How does a nanobody grip a helical surface where greasy and charged side chains sit side by side? Aromatic and aliphatic groups gain from being covered, while the acids among them pay for losing water unless they find a polar partner. This is the problem posed by a DUF2508 domain-containing protein from Paenibacillus sp. IHBB 10380.

Target sequence: MKKTWNSWFKKELEEERAEKRSLYTEVLRARARWEEAVMYFEEASGVEEIDYAIHMLEAAEIKYQMYLKQAKKIGLDRSQIYDVEESAV

Starting nanobody: QVQLQESGGGLVQPGGSLRLSCAASGSISSFSSLGWYRQDPGKGRELVALIAKYGMTVYAGSVKGRFTISRDNAKNTVYLEMSSLKPEDTAVYYCNARLRSGDGGTDQFWGQGTQVTVSS

Computed backbone of the complex, before any changes:
Amino acid sequence: MKKTWNSWFKKELEEERAEKRSLYTEVLRARARWEEAVMYFEEASGVEEIDYAIHMLEAAEIKYQMYLKQAKKIGLDRSQIYDVEESAV
Amino acid sequence: QVQLQESGGGLVQPGGSLRLSCAASGSISSFSSLGWYRQDPGKGRELVALIAKYGMTVYAGSVKGRFTISRDNAKNTVYLEMSSLKPEDTAVYYCNARLRSGDGGTDQFWGQGTQVTVSS
């Protein structure tokens, strides 16, 4: 009972950090989808392969924009995303 | 019904630079993507560069690092900045726009083409 409030606040902070890590992962995944589309474009030939690669790019862009918008709402910016590796050293 | 007009082609020395422009007759903000293709005589059209609705770009491997695609929605214009030009870049360059239709299909619009010649 007497440490319940401290435990509750620590749990809330951990849940917030977990949400930020999950969203960070989704942003990286969406970026990876865009990079996959770029590589597919470099190898694509013919009308059908190019059309497919264009659809891949368009889908990846929408997903990336969706997750960037969510990251902005919770205050997770681009520099914080890239600075995560620095703290792991 | 959308009309695309390319400009900026011409004769340039190897290592030189050109900027191609493509003016649209209407707003380009609604297109799902805008791109540049090129074609040698007797061959199919090759994708050179494409810019998607929100600014993601792709390039053919042969032009990556030398060409830059950009868009100006206020001027309804898409650009191709070409640098370090090589004789292999000689082609007719075509502007292309893609519009998603409500039935899940894609409408494409093409310009008339502009000649780029890289020669000493």
């Amino acid at each position: 009972m007497k440490k319940t409030w401290n435990s509750w606040f620590k749990k809330e902070l951990e849940e917030e950090r977990a949400e930020k890590r999950s969203l960070y992962t989704e942003v990286l995944r969406a970026r990876a989808r865009w990079e996959e589309a770029v590589m597919y474009f470099e190898e694509a030939s013919g009308v059908e392969e190019i059309d497919y690669a264009i659809h891949m790019l368009e889908a990846a862009e929408i997903k990336y924009q969706m997750y960037l918008k969510q990251a902005k709402k919770i205050g997770l910016d681009r520099s914080q995303i890239y600075d995560v590796e620095e703290s792991a050293v | 019904q959308v009309q695309l007009q390319e400009s900026g082609g011409g004769l340039v020395q190897p290592g030189g630079s050109l900027r191609l422009s493509c003016a649209a007759s209407g707003s380009i903000s609604s297109f799902s993507s805008l791109g540049w293709y090129r074609q040698d005589p007797g061959k199919g059209r090759e994708l050179v560069a494409l810019i998607a609705k929100y600014g993601m770009t792709v390039y053919a491997g042969s032009v990556k690092g030398r060409f830059t695609i950009s868009r100006d929605n206020a001027k309804n214009t898409v650009y191709l900045e070409m640098s370090s030009l090589k004789p292999e870049d000689t082609a007719v360059y075509y502007c292309n726009a893609r519009l998603r239709s409500g039935d899940g299909g894609t409408d494409q619009f093409w310009g008339q083409g502009t000649q780029v010649t890289v020669s000493s």

All structures and binding effects here come from calculation, not experiment. Residues are numbered sequentially along each chain, without an antibody numbering scheme. Each design is compared with the template, the best design so far.

At the start, the binder's CDR2 lies against target W34, V38, F41, I54 and L57, and its backbone hydrogen-bonds to target E61. CDR1 meets target E58, and CDR3 reaches target D51.

## Design 1

Q: How does G55W+Y59K affect binding to the target?

A: Unfavourably: predicted binding suffers. Binder G55 makes a backbone hydrogen bond to target E61, while Y59 only grazes target E42. The variant has no reliable modelled placement. Tryptophan may crowd the glycine's position, but either mutation could be responsible.

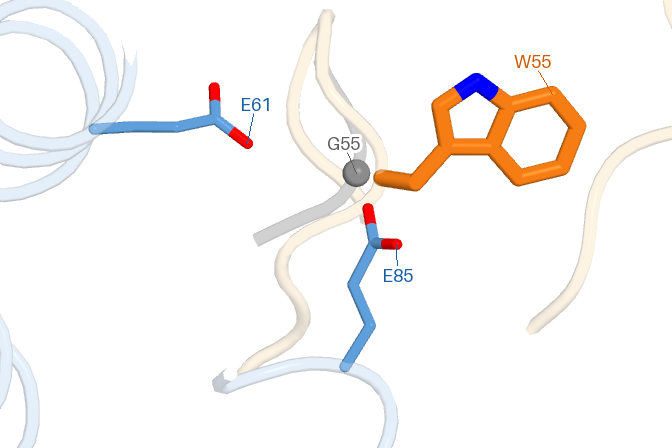
G55W near target E61 and E85, with the old side chain gray, the new one orange and target residues blue. The close-ups each come from a single predicted structure, whose polar contacts are dashed; the text follows the consensus of the predictions, so the two can differ.

## Design 2

Q: Is complex formation favoured or disfavoured by M56I?

A: Disfavoured, the model predicts. Binder M56 nestles among target W34, L57, A60, E61 and Y64, with its backbone bonded to E61. The variant cannot be placed with confidence. Isoleucine is also hydrophobic, but its shorter, branched chain probably cannot follow methionine's flexible path.

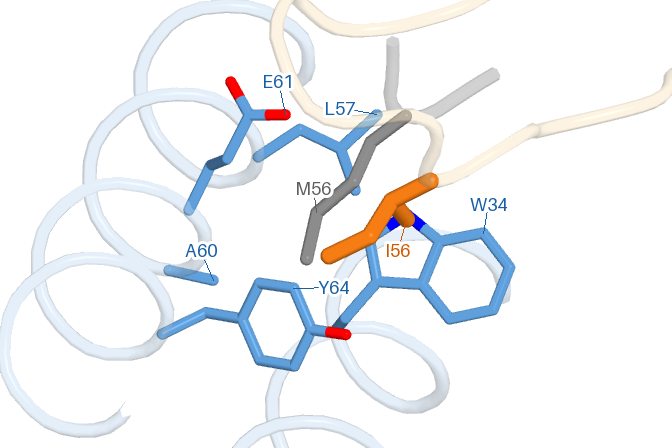
M56I with target W34, L57, A60, E61 and Y64.

## Design 3

Q: Does S32K+Y54D+V58I gain or lose affinity relative to the template?

A: It loses predicted affinity. Binder S32 hydrogen-bonds to target E58, Y54 rests on target E61 and Q65, and V58 covers target V38, F41 and L57. No dependable arrangement emerges for the variant. Aspartate near E61 could be repelled, though the mutations cannot be judged separately.

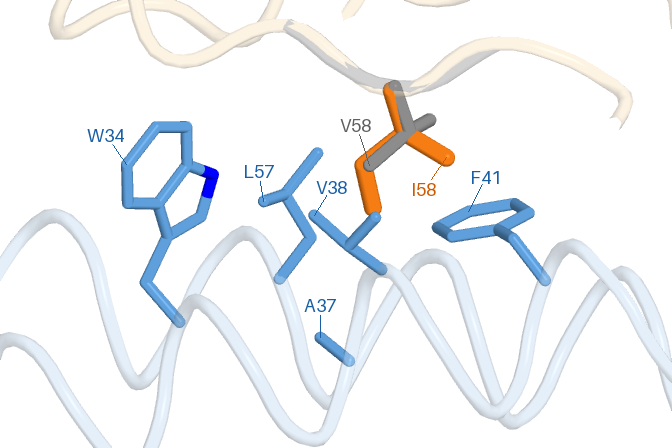
V58I, overlaid on the template's pose, with target W34, A37, V38, F41 and L57.

## Design 4

Q: What does T106V do to binding?

A: The effect is neutral: computed binding is about the same. Binder T106 in CDR3 only brushes target H55, and valine makes no lasting contact, so the hydroxyl seems to contribute little. The template keeps threonine.

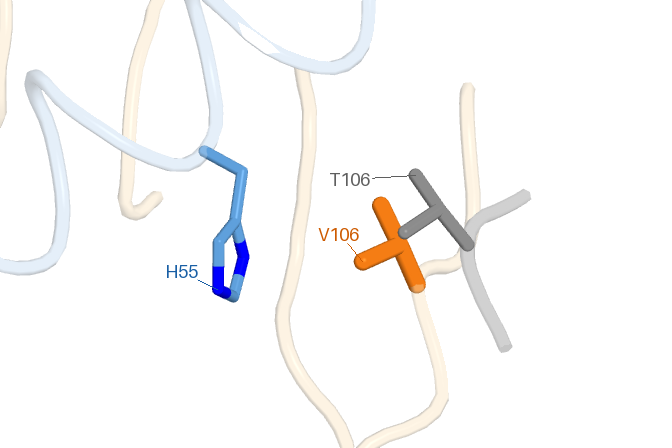
T106V beside target H55.

## Design 5

Q: Does L50E favour or disfavour the complex?

A: It disfavours the predicted complex. Binder L50 sits against target I54, whereas the glutamate variant finds no convincing position. Putting a charge against hydrocarbon probably costs hydration and returns little.

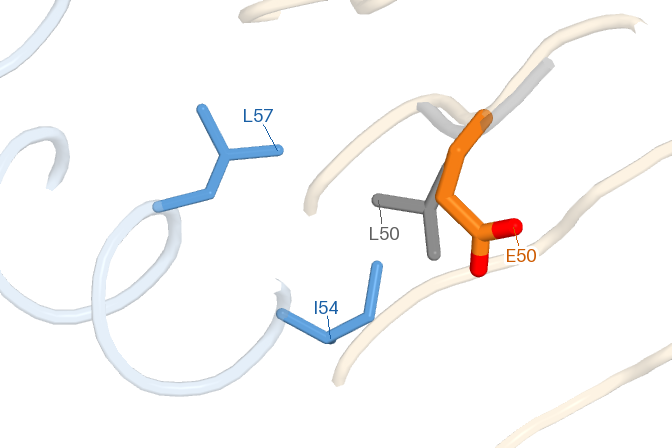
L50E with target I54 and L57.

## Design 6

Q: Is affinity gained or lost with R98Y?

A: Neither; predicted affinity is roughly conserved. Binder R98 forms a salt bridge with target D51 and leans on target I54. Tyrosine gives up the bridge and covers target F41, I50 and I54. The binder shifts, losing the S33 hydrogen bond to target E58 and the L47 contact with target I50. New nonpolar contact apparently offsets these losses, and the template keeps arginine.

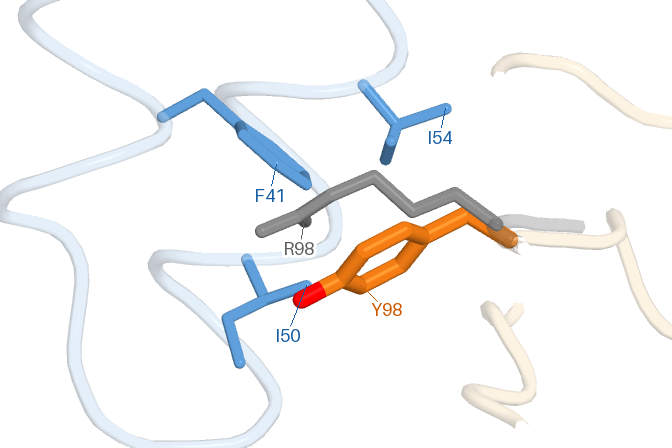
R98Y with target F41, I50 and I54, the old binder overlaid on the new pose.

## Design 7

Q: How would you characterise the effect of T57Q?

A: Neutral: modelled binding is essentially unaltered. Binder T57 skims target W34 and V38, and glutamine has no persistent partner. This side chain seems peripheral, and threonine stays.

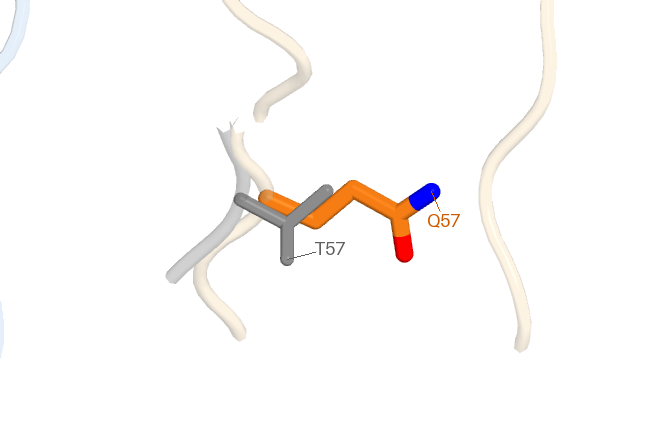
T57Q, with no target residue near enough to draw.

## Design 8

Q: Is association favoured or disfavoured by K53N?

A: Disfavoured, by prediction, and the variant's placement is uncertain. Binder K53 bonds to target E61 through its backbone, which asparagine also has, so the contacts do not explain the result. Losing a positive charge near an acidic surface is one possibility.

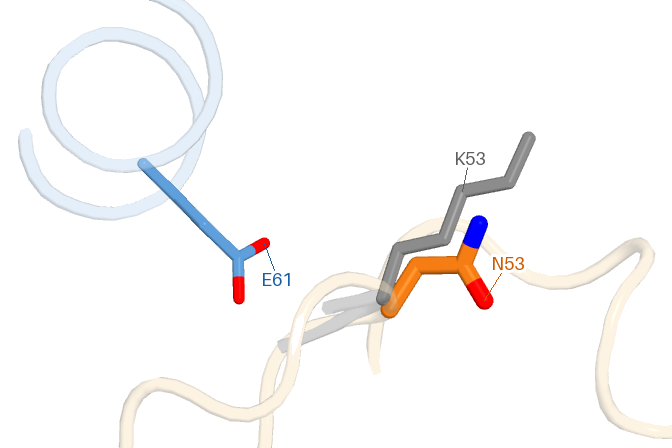
K53N, overlaid on the template's pose, near target E61.

## Design 9

Q: Does the A52H+T57V variant gain or lose affinity?

A: It is expected to lose affinity. Binder A52 touches target L57, T57 makes only glancing contacts, and the variant yields no trustworthy complex. Since position 57 tolerates glutamine, suspicion falls on histidine's rigid, polar ring, although neither mutation is tested alone.

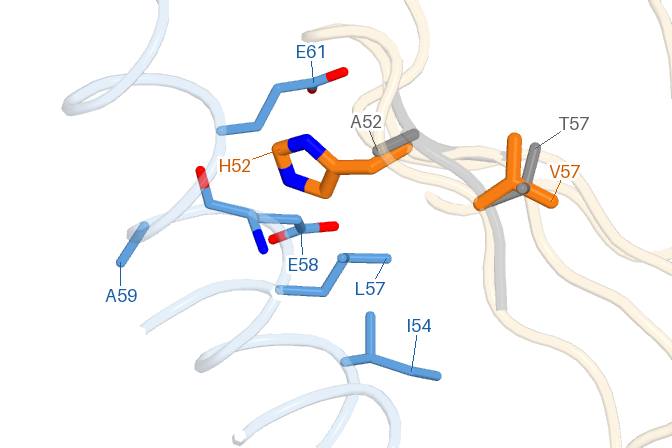
A52H+T57V, overlaid on the template's pose, with target I54, L57, E58, A59 and E61.

## Design 10

Q: What is the effect of Y59P+G105D+T106A on binding?

A: Favourable: predicted binding improves. At binder position 59, a faint contact with target E42 becomes a faint one with target F41. Neither D105 nor A106 holds on to the target. Elsewhere, binder L50 reaches target L57, A52 reaches target E61 and R100 reaches target H55, while S32 loses its hydrogen bond to target E58.

The benefit looks indirect, perhaps through loop shape, and no single mutation can claim it. All three enter the template.

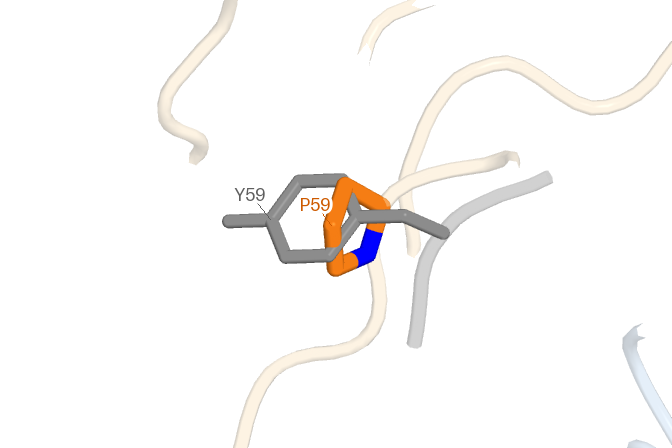
Y59P, with no target residue within drawing range.

## Design 11

Q: Does S33R favour or disfavour complex formation?

A: It strongly disfavours it in the model. Binder S33 lies against target E58 and hydrogen-bonds to it. Arginine might seem a natural partner for that acid, yet no credible placement results. A space that suits serine is probably too tight for it.

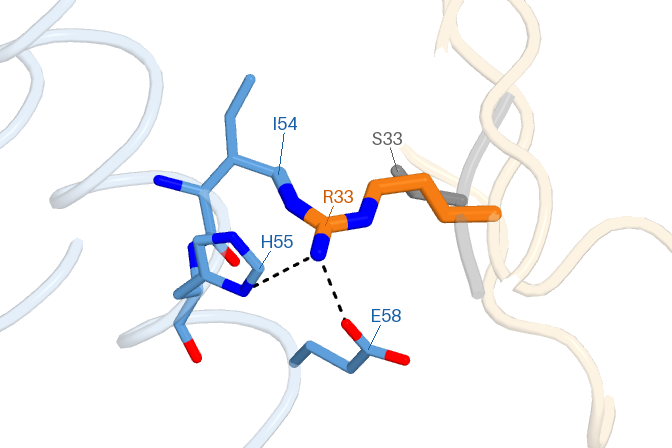
S33R with target I54, H55 and E58.

## Design 12

Q: Does R98K gain or lose affinity compared with the template?

A: It loses computed affinity. Lysine keeps the charge but drops the salt bridge to target D51 and scarcely reaches target I54. The binder shifts: S32 replaces S33 in bonding to target E58, and L47 leaves target I54. Lysine seems to offer neither arginine's reach nor the compensating surface of tyrosine.

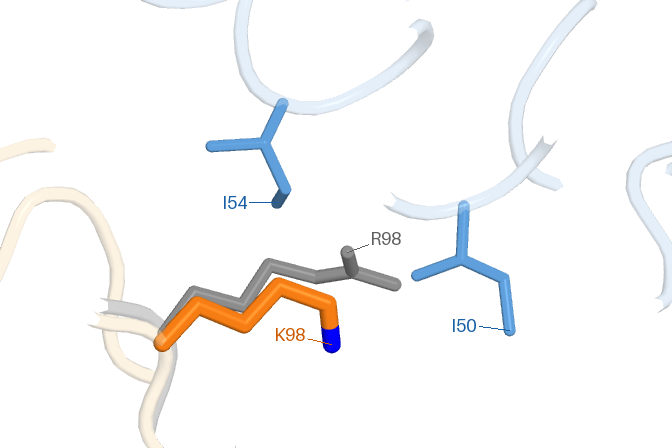
R98K with target I50 and I54, the old binder overlaid on the new pose.

## Design 13

Q: How does binding respond to G55A?

A: Unfavourably: binding is predicted to suffer. The backbone hydrogen bond to target E61 survives, but binder D105 now sits near target D51, bringing like charges together. That repulsion may contribute, as may strain in a turn suited to glycine. Strain would also fit design 1.

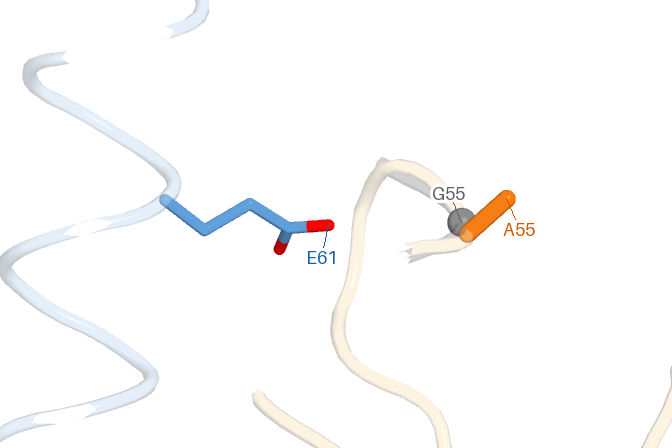
G55A beside target E61.

## Design 14

Q: Is the complex favoured or disfavoured by A52L?

A: Favoured, according to the prediction. In the template, binder A52 touches target E61. Leucine keeps that contact and extends to target W34 and L57, although binder L50 loses its hold on L57. Leucine appears to fill spare hydrophobic space, which suggests that histidine's trouble, if any, lies in shape or polarity. A52L joins the template.

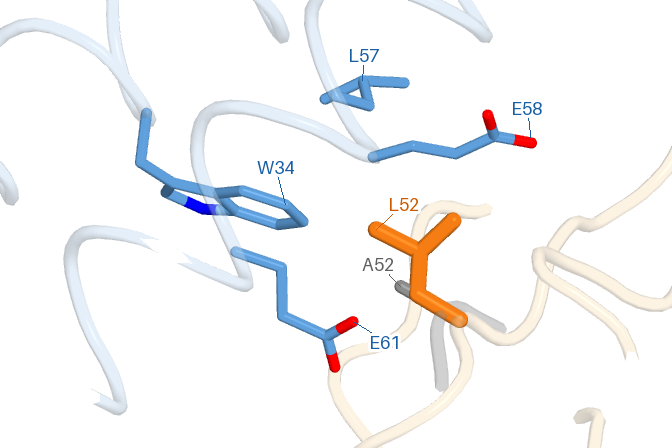
A52L with target W34, L57, E58 and E61.

## Design 15

Q: Is affinity gained or lost with L50R+G104D?

A: Much predicted affinity is lost. Binder R50 retains contact with target I54 and adds a salt bridge to target E58, while position 104 loses its light touch on target H55. Neighbouring contacts reshuffle: binder L52 leaves target W34 for E58, and M56 trades contact with target E61 for L57.

A new salt bridge is thus no guarantee of improvement. Together with L50E, this suggests that charge is poorly suited to position 50, though G104D may share the blame.

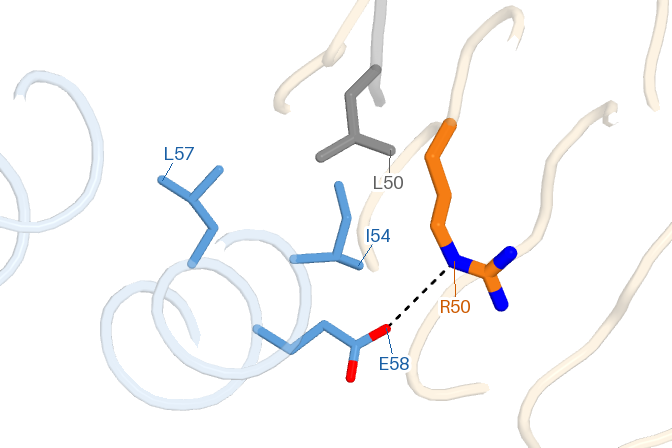
L50R with target I54, L57 and E58.

## Design 16

Q: How does Y54Q+G102D affect binding?

A: Favourably: modelled binding improves. Like tyrosine, binder Q54 rests on target E61 and Q65 and keeps the backbone bond to E61, but it adds a hydrogen bond to target K69. Position 102 has no stable contact before or after, and binder S33 loses its bond to target E58. The link to K69 is a plausible cause, but Y54Q is not tested alone. Both mutations are kept.

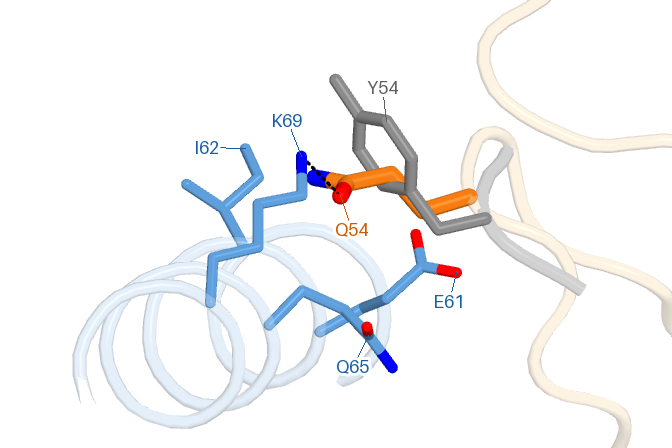
Y54Q with target E61, I62, Q65 and K69.

## What the target wants

The best design overall is design 16, carrying A52L+Y54Q+Y59P+G102D+G105D+T106A. It is predicted to bind far better than the start, with moderate confidence in the modelled interface.

Final nanobody: QVQLQESGGGLVQPGGSLRLSCAASGSISSFSSLGWYRQDPGKGRELVALILKQGMTVPAGSVKGRFTISRDNAKNTVYLEMSSLKPEDTAVYYCNARLRSDDGDADQFWGQGTQVTVSS

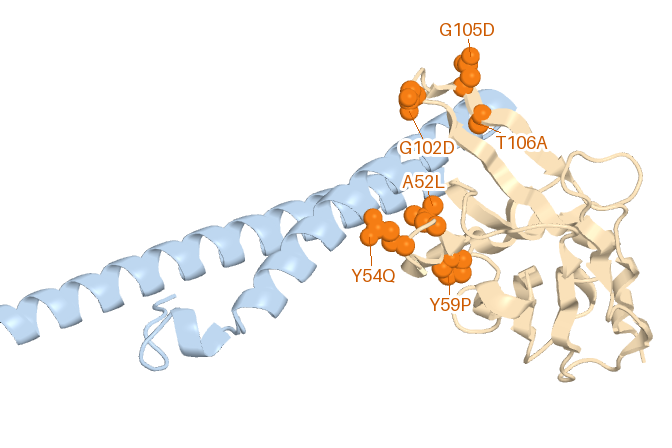
The final complex, with the target pale blue, the binder pale orange and side chains that differ from the start as orange spheres.

The predictions favour an interface carried mainly by CDR2. Binder L50, L52, M56 and V58 supply nonpolar cover for target W34, V38, F41, I54, L57 and Y64, helped by framework L47. Shape matters, with leucine preferred to alanine at 52 and methionine to isoleucine at 56. The backbone of binder residues 53 to 56 bonds to target E61, and fares best with lysine at 53 and glycine at 55. Glutamine at 54 offers a neutral polar partner for target K69.

In CDR3, binder R98 pairs with target D51, and R100 pairs with target D51 and E58 while resting on H55. Tyrosine is a comparable alternative at 98 in the starting design, and positions 57 and 106 tolerate the changes tried singly.

The predictions argue against charge at binder position 50, a bulky residue at 33, any enlargement of G55, and lysine in place of R98. Charges appear to serve best where they can reach a partner without disturbing the hydrophobic contacts.